# Substitutions in a nanobody designed against an alkylhydroperoxidase

The target is an alkylhydroperoxidase from Desulfovibrionaceae: MFLMRTADPESLAPAFPTSSQADPGNGVSLMRRILSASPNLLERIAGLIGHYAHHRTLSPELIAAVNYTVAASRGNTCCEAYNAGRLSRMGMSDDDLAHLVSDDPASPLSPADAALLSFVRRTVDSPDGVTAEDIARLRGLGLDDADIMDATYLGANMLAATVLCKAFYRDEAGRA

The starting nanobody, numbered sequentially along its chain: EVQLVESGGGLVQAGGSLRLSCVASGINIELYLIAWYRQPPGNERDWVATIGVSTIFYADSVKGRFTVSRDNAKNTLYLQMNSLEPEDTATYYCWDYDNVIWGQGTLVTVSS

The predicted pose of the binder on its target:
């Protein structure tokens, strides 16, 4: 599956003995396993993940939705599945997930979060198309420039993650 | 199933110390992002600290007073709290980022 030497959970940490339902790798993102080939890089990325995990403005739902929808749009099935799982554990139904992907008015997100998600998705697809009117619209919803930047960077980070997943991981069918 | 169980809370005088524990099951804490949060009475949960692979991140309000450590053999995260102040009074939780799981919490009360 991995094209590079990676630390498995056991070599990074003691194997966690659980019941027959043990799932030691399922909750760990594939990205962190790929990044374990460079422990110094993994450590710095963990700090970045912490920034978003404790973000005062961007909700956990929005953060997972950005990651989910951008990963889905790029065929990054591992990051898509990981973030779909996080959204489901936050209480979103399969219908909610479908509405996130379609970016329609039945979105489970608040109006401000839905607008920010839509902006991020458009921006990672067509960054040259961003206008001052886009920024003014988001500010009118109560978002400051740091919020807009943090959300946009999160979407761009998923493009980088997609490169790494597609380059260094293969499922049994030979796809990432 | 992932579970996080906090312990070690109690009543302490200002200037005192406490050590909280978070025992994890269903995950290996060394690869997971586990955080300490606290919820003061009548307020929202506030982030306290997060332990990554080898680096620990602290909220500004606790830097220099609180220390996080990990015992991988016991699958346990610790929060050593020194120089406690009345504003540190809260229910303290550990949180698993990846699985979106909270512990039950342990109450810390700091008296003047």
């Amino acid at each position: 599956m991995f094209l590079m030497r990676t630390a498995d959970p056991e070599s990074l940490a003691p194997a966690f003995p659980t019941s027959s339902q043990a799932d030691p790798g399922n909750g760990v993102s594939l990205m962190r396993r790929i990044l374990s080939a460079s422990p110094n890089l993994l450590e710095r990325i963990a700090g970045l993940i912490g920034h978003y995990a404790h973000h005062r403005t961007l909700s956990p739902e929005l953060i997972a939705a950005v990651n989910y929808t951008v990963a889905a749009s790029r065929g990054n099935t591992c990051c898509e599945a990981y973030n779909a799982g996080r959204l489901s554990r936050m209480g979103m139904s399969d219908d909610d997930l479908a509405h996130l992907v379609s970016d329609d008015p039945a979105s489970p997100l608040s109006p401000a979060d839905a607008a920010l998600l839509s902006f991020v998705r458009r921006t990672v697809d067509s960054p040259d198309g961003v206008t001052a009117e886009d920024i003014a619209r988001l500010r009118g919803l109560g978002l400051d420039d740091a919020d807009i930047m943090d959300a946009t960077y999160l979407g761009a980070n998923m493009l980088a993650a997609t490169v790494l997943c597609k380059a260094f991981y293969r499922d049994e069918a030979g796809r990432a | 199933e992932v579970q996080l169980v906090e312990s070690g809370g109690g009543l302490v005088q200002a200037g005192g110390s406490l050590r909280l524990s978070c025992v994890a099951s269903g995950i290996n804490i060394e690869l997971y992002l586990i955080a300490w949060y606290r919820q003061p009475p009548g307020n929202e949960r506030d982030w306290v600290a997060t332990i990554g692979v080898s680096t620990i991140f602290y909220a500004d309000s606790v830097k220099g007073r609180f220390t996080v450590s990990r015992d991988n053999a016991k699958n346990t995260l610790y929060l050593q709290m020194n120089s406690l102040e009345p504003e540190d009074t809260a229910t303290y939780y550990c949180w698993d980022y990846d699985n979106v799981i909270w512990g039950q919490g342990t109450l810390v009360t700091v008296s003047s």

Every structure and binding outcome here is predicted by computation, not measured.

## Phenylalanine in place of Tyr32, asparagine in place of Tyr97

The binder's Tyr32, in CDR1, rests on target Gly27 and Val28. Its Tyr97, in CDR3, lies against target Ile49, Ala53 and Arg86, with a backbone hydrogen bond to that arginine. How would you characterise the outcome of replacing both?

Prediction: Impaired binding. The variant has no reliable pose. Losing the large ring at 97 may be responsible, but this pair cannot separate the two effects.

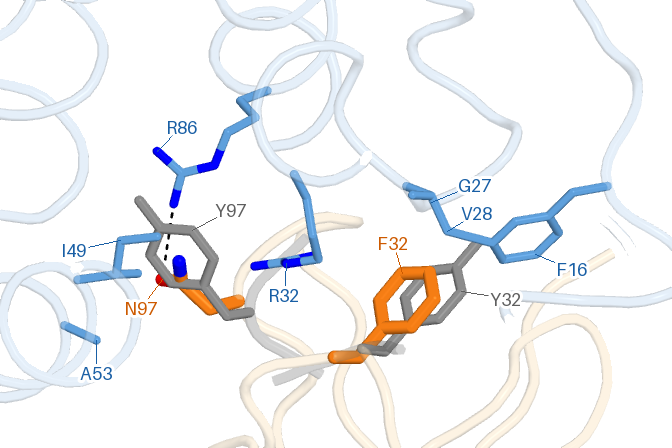
Phenylalanine and asparagine (orange) in place of binder Tyr32 and Tyr97 (gray), with target residues including Val28, Ile49 and Arg86 (blue). Here and below, any dashes link polar atoms that lie close in one sampled model; only those that persist from model to model count as bonds in the text.

## Methionine in place of Leu31

The starting design remains the incumbent, the best so far. Its Leu31, in CDR1, nestles against target Pro9, Leu12 and Val28. In which direction, if any, does methionine move binding?

Prediction: No appreciable change. Methionine keeps only the contact with Leu12, which suggests that leucine's exact fit matters little.

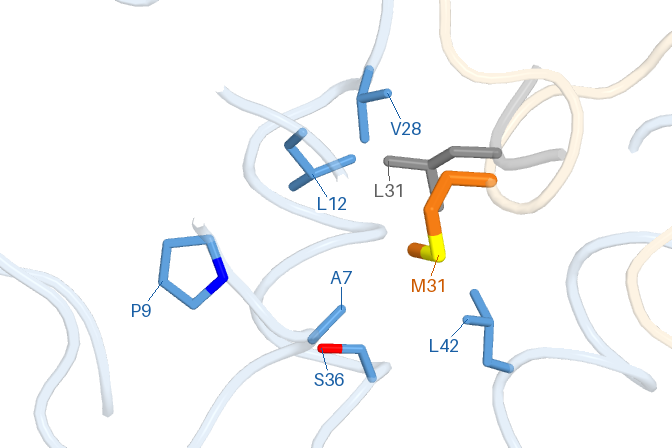
Methionine in place of binder Leu31, near target Pro9, Leu12 and Val28.

## Proline in place of Tyr97

This substitution alone removes the binder ring that meets target Ile49, Ala53 and Arg86. Plainly, does it help or harm binding?

Prediction: It harms. The nanobody can no longer be placed with confidence. Lost packing is a likely cause, although proline also restricts the backbone and could distort CDR3.

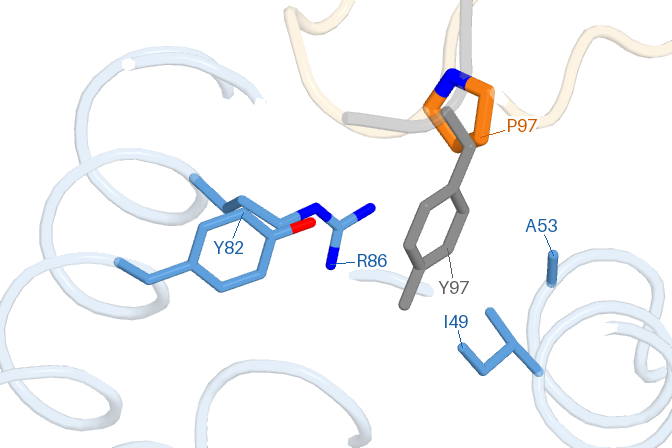
Proline in place of binder Tyr97, laid onto the incumbent's pose beside target Ile49, Ala53 and Arg86.

## Leucine in place of Gly26

The binder's Gly26, in CDR1, has no consistent contact with the target. Is leucine here an improvement or a regression?

Prediction: Neither; it performs on par. Leucine only grazes target Pro17, probably burying too little surface to matter.

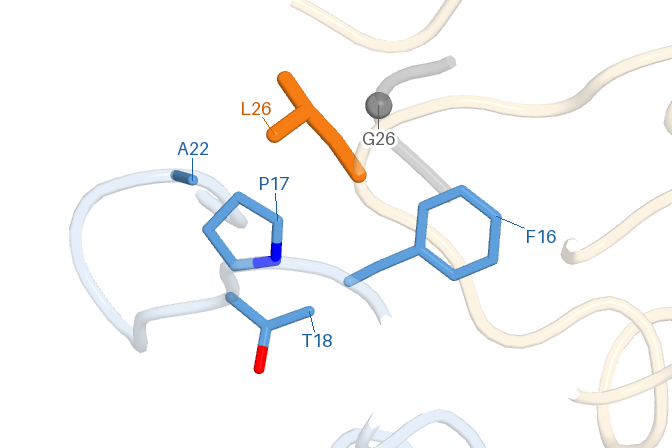
Leucine in place of binder Gly26, near target Phe16, Pro17 and Thr18.

## Lysine in place of Glu30, serine in place of Asp98

The binder's Glu30, in CDR1, brushes target Leu12. Its Asp98, in CDR3, forms a salt bridge with target Arg32, a hydrogen bond to Tyr82 and a backbone hydrogen bond to Arg89. Is this variant worth synthesizing for tighter binding?

Prediction: No, it probably binds worse. No dependable pose emerges. Serine cannot keep the salt bridge, a plausible cause, but the charge reversal at 30 may contribute.

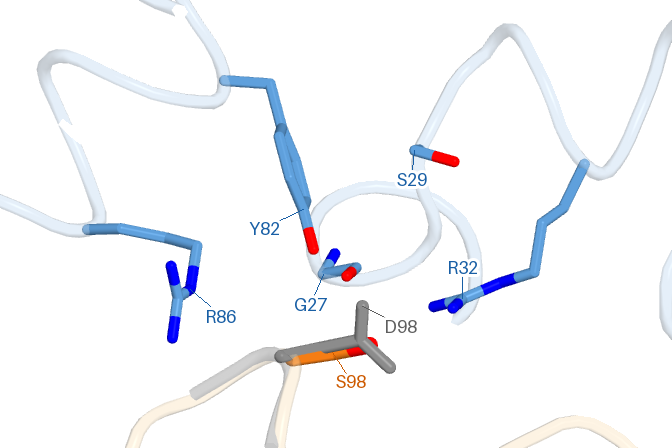
Serine in place of binder Asp98, laid onto the incumbent's pose beside target Arg32 and Tyr82.

## Glycine in place of Asn28, asparagine in place of Tyr97

The binder's Asn28, in CDR1, just reaches target Pro9, while its Tyr97 covers target Ile49, Ala53 and Arg86. What becomes of binding when both shrink?

Prediction: Binding is impaired, and the pose is uncertain. Each variant lacking Tyr97 has fared worse, pointing to the ring's importance, though an effect of glycine cannot be excluded.

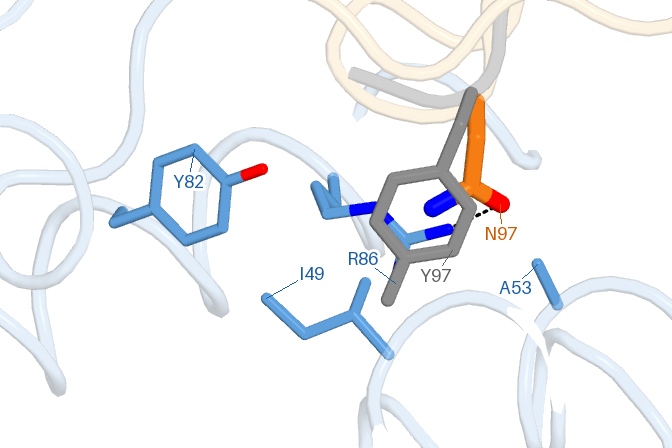
Asparagine in place of binder Tyr97, with target Ile49, Ala53 and Arg86.

## Valine in place of Leu31, arginine in place of Thr55

The binder's Leu31 touches target Pro9, Leu12 and Val28. Its Thr55, in CDR2, sits against target Glu43, making side-chain and backbone hydrogen bonds. Which way does binding move?

Prediction: Downward, with no trustworthy pose to inspect. Arginine could complement Glu43 in charge but may be too bulky here. The shorter valine could also share the blame.

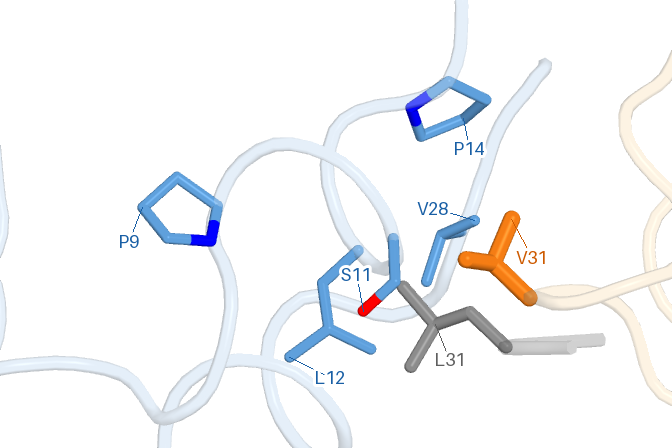
Valine in place of binder Leu31, near target Pro9, Leu12 and Val28.

## Phenylalanine in place of Gly26

An aromatic residue replaces the binder glycine that has no steady partner on the target. Does it help or harm?

Prediction: Neither, really. The ring finds no lasting contact either, so this position seems to lie outside the interface proper.

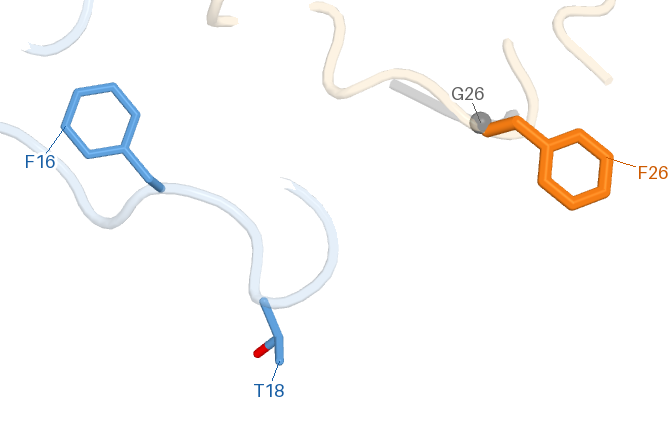
Phenylalanine in place of binder Gly26, with target Phe16 and Thr18.

## Alanine in place of Gly26

The same unengaged binder position receives just a methyl group. Is this an advance on the incumbent or a step back?

Prediction: Neither; the two are comparable. Alanine makes no stable contact. Elsewhere, binder Trp95 loses its packing against target Ala53, apparently at little cost.

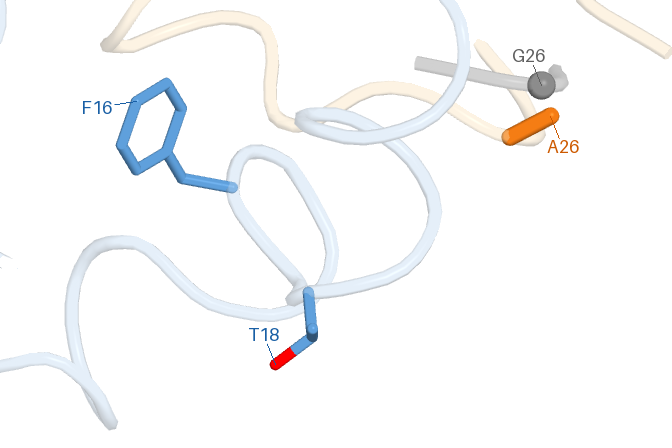
Alanine in place of binder Gly26, with target Phe16 and Thr18.

## Phenylalanine in place of Leu31

A larger, flat side chain replaces the binder leucine that meets target Pro9, Leu12 and Val28. Is the variant worth making for tighter binding?

Prediction: Probably not; binding looks unchanged. Phenylalanine settles against target Ser11 and Leu12. As with methionine, a different hydrophobic fit appears to serve about equally well.

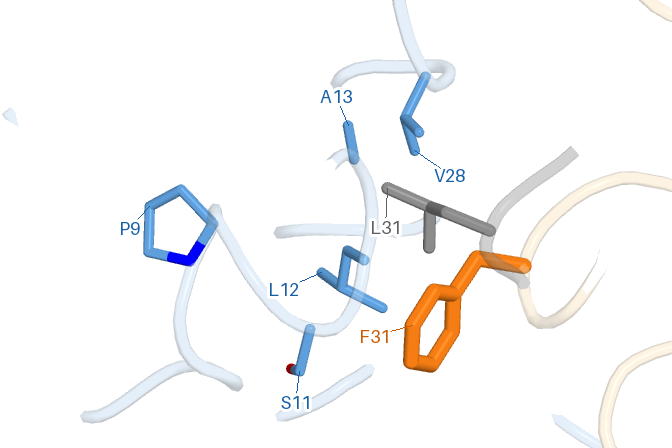
Phenylalanine in place of binder Leu31, near target Pro9, Ser11 and Leu12.

## Alanine in place of Gly26, asparagine in place of Asp98

The binder's Gly26 has no regular partner, whereas its Asp98 pairs with target Arg32 and hydrogen-bonds to Tyr82 and Arg89. How would you describe the outcome?

Prediction: Impaired binding, without a convincing pose. Alanine at 26 is neutral alone, so suspicion falls on asparagine. It keeps aspartate's shape but lacks its charge, as does the earlier serine, suggesting that the salt bridge matters.

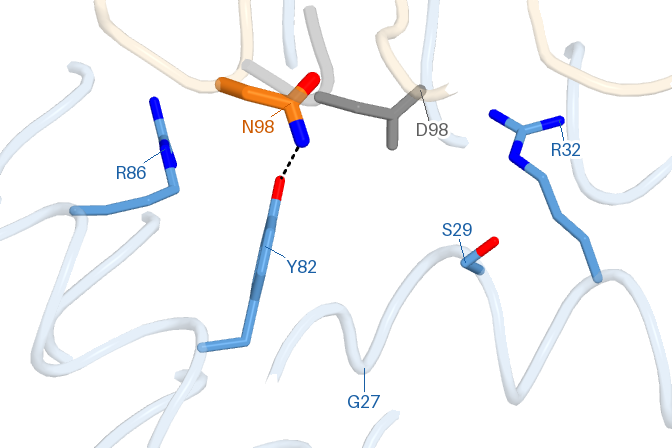
Asparagine in place of binder Asp98, with target Arg32, Tyr82 and Arg86.

## Glutamate in place of Asn28, isoleucine in place of Gly52

The binder's Asn28 skims target Pro9, and its Gly52, in CDR2, makes no persistent contact. In which direction does this pair take binding?

Prediction: Upward, by a large margin. This variant becomes the incumbent, and both substitutions carry forward.

The pose shifts, and binder Ile52 presses against target Arg32 and Ala46, while binder Glu28 has no steady contact. The binder's Val53 gains packing against target Ala46, and its Phe57 against Gly50. In exchange, binder Thr55, Trp95 and Tyr97 lose packing against target Glu43, Ala53 and Ile49, respectively. Isoleucine plausibly fills a space against the target's helices that glycine leaves empty, but neither substitution is tested alone, so the gain belongs to the pair.

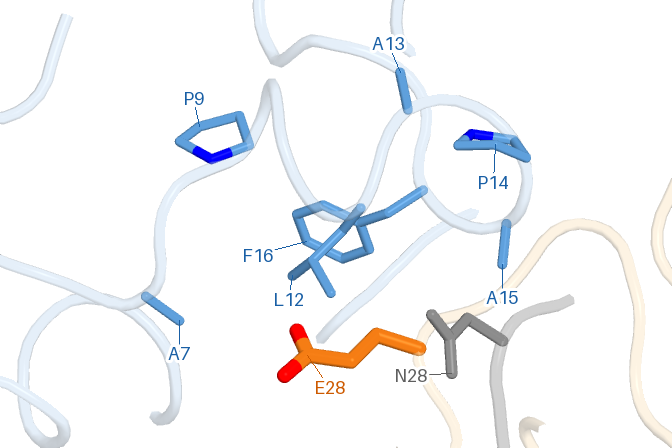
Glutamate in place of binder Asn28, with target Pro9, Leu12 and Pro14.

## Valine in place of Thr55

In the new incumbent, binder Thr55 only lightly touches target Glu43, Ala46 and Gly47. Valine trades its hydroxyl for a methyl group. Does that help or harm?

Prediction: It helps, and valine joins the incumbent. Val55 fits closely against those same residues, and binder Ile52 gains contact with target Ile49. Threonine's original hydrogen bonds are absent in this pose, so a nonpolar group of similar size probably suits the helix surface better.

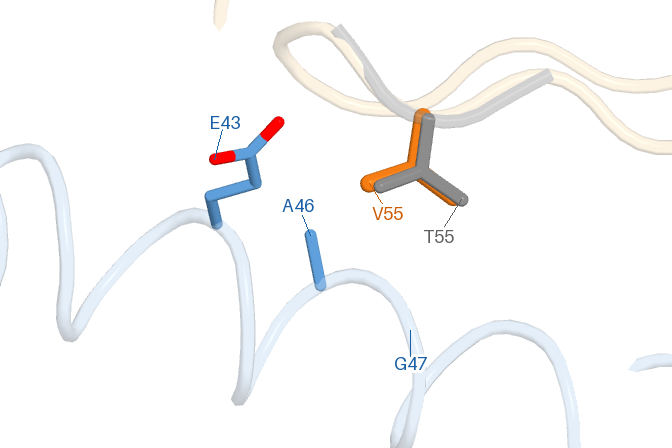
Valine in place of binder Thr55, beside target Glu43, Ala46 and Gly47.

## Phenylalanine in place of Leu33, proline in place of Val55

The binder's Leu33, in CDR1, grazes target Arg32, Ile49, Gly50 and Ala53. Its Val55 rests on target Glu43, Ala46 and Gly47. Is replacing both an improvement or a regression?

Prediction: A regression, so the incumbent stands. The pose shifts, with binder Phe33 lying against target Ile49, Gly50, Ala53 and His54. Binder Trp47 gains a hydrogen bond to His54, and binder Asp98 a contact with target Gly27.

However, Pro55 retains only Glu43. Binder Leu31 also parts from target Arg33, and binder Tyr32 loses its packing and hydrogen bond with target Val28. These losses may outweigh the gains, and either substitution could be responsible.

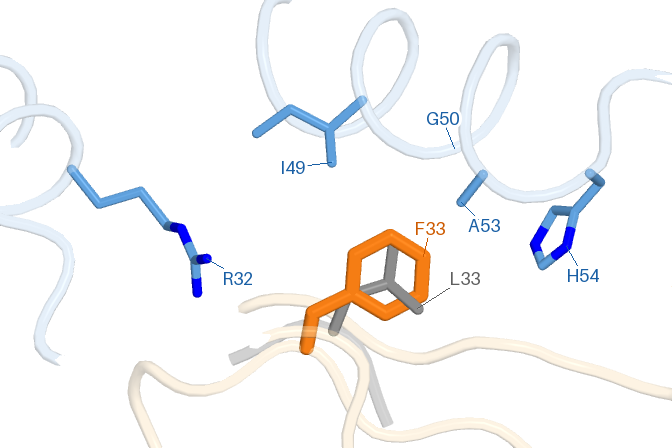
Phenylalanine in place of binder Leu33, with target Ile49, Gly50, Ala53 and His54.

## Glycine in place of Ser54

The binder's Ser54, in CDR2, hydrogen-bonds to target Glu43. If tighter binding is the goal, does the glycine variant merit synthesis?

Prediction: Probably not; binding looks the same. Glycine scarcely reaches Glu43, and binder Ile52 loses contact with target Ile49. The hydrogen bond may be worth little because water can replace it. Serine stays.

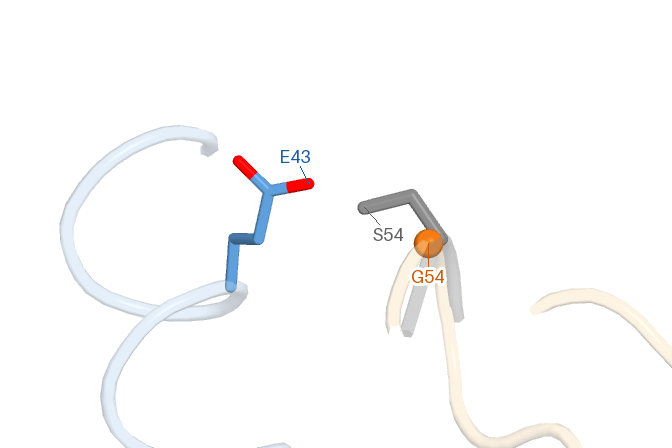
Glycine in place of binder Ser54, beside target Glu43.

## Methionine in place of Phe57, aspartate in place of Asn99

The binder's Phe57, in CDR2, lies over target Gly47 and Gly50. Its Asn99, in CDR3, makes a backbone hydrogen bond to target Arg89. How does binding fare?

Prediction: Improved binding, and both substitutions enter the incumbent. Met57 lies against target Gly50 and His54, while Asp99 keeps the backbone bond. Binder Leu31 gains packing against target Arg32, and binder Ile52 loses target Ile49.

Flexible methionine may follow the helix better, and aspartate may benefit from the nearby target arginines, although no new salt bridge appears. Their separate contributions are unknown.

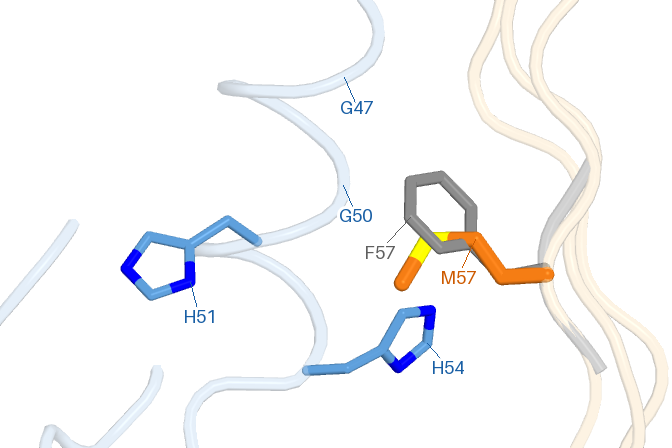
Methionine in place of binder Phe57, with target Gly47, Gly50 and His54.

## Phenylalanine in place of Tyr32

The binder's Tyr32 now makes only glancing contact with target Asn26 and Arg32. Which way does binding go without its hydroxyl?

Prediction: No clear change, so tyrosine stays. Phenylalanine rests on target Gly27 and Val28, and binder Ile52 regains target Ile49. Meanwhile, binder Leu31 and Ile52 lose packing against target Arg32, as does binder Asp98 against target Tyr82. The changes seem to cancel.

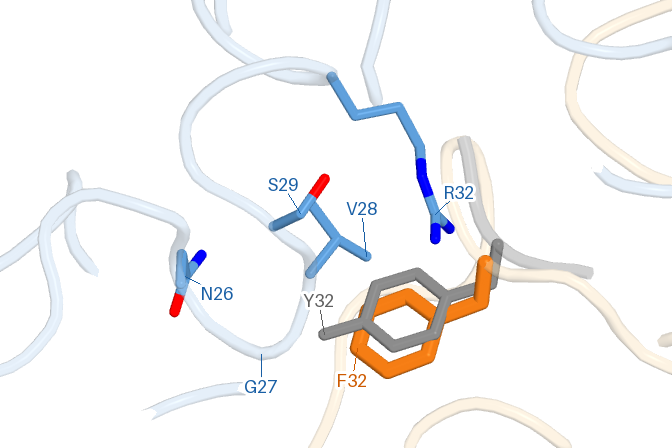
Phenylalanine in place of binder Tyr32, with target Asn26, Gly27, Val28 and Arg32.

## What this target wants from a binder

The best design overall carries Glu28, Ile52, Val55, Met57 and Asp99. Its modelled interface is confident, and it is predicted to bind far better than the starting nanobody.

Its sequence is: EVQLVESGGGLVQAGGSLRLSCVASGIEIELYLIAWYRQPPGNERDWVATIIVSVIMYADSVKGRFTVSRDNAKNTLYLQMNSLEPEDTATYYCWDYDDVIWGQGTLVTVSS

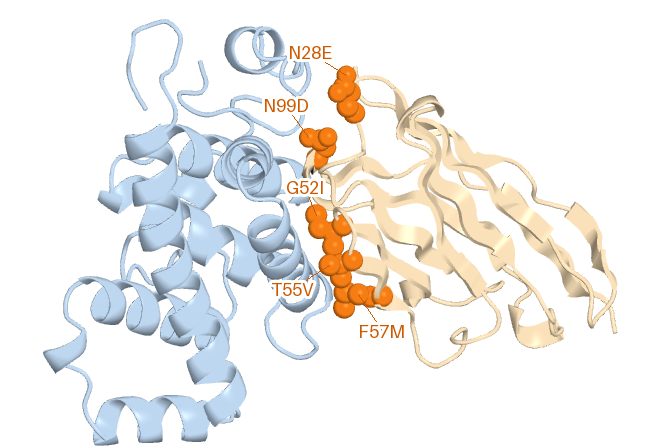
The final complex, with the target pale blue, the binder pale orange and the side chains that differ from the start as orange spheres.

The predictions favor nonpolar CDR2 side chains against the target's helical surface from Leu42 to His54. Binder Ile52, Val53 and Val55 gather around target Ala46, and binder Met57 reaches Gly50 and His54. Of the substitutions kept, only valine at 55 shows its benefit in isolation. The framework's Trp47 and Thr50 add hydrogen bonds to target His54.

In CDR3, they favor tyrosine at 97 against target Ala53 and Arg86, and a negative charge at 98 for target Arg32. Binder Asp99 holds target Arg89 through a backbone hydrogen bond, while the binder's nonpolar Val100 meets Arg86, Arg89 and Met90.

CDR1 appears more tolerant: leucine, methionine and phenylalanine perform alike at 31 in the starting pose, and added bulk at 26 gains nothing. Binder Glu28 ends up near the like-charged target Asp8, so it should not be assumed useful.

The predictions argue against removing the ring at 97 or the charge at 98. More tentatively, since each comes with another substitution, they also disfavor arginine or proline at 55.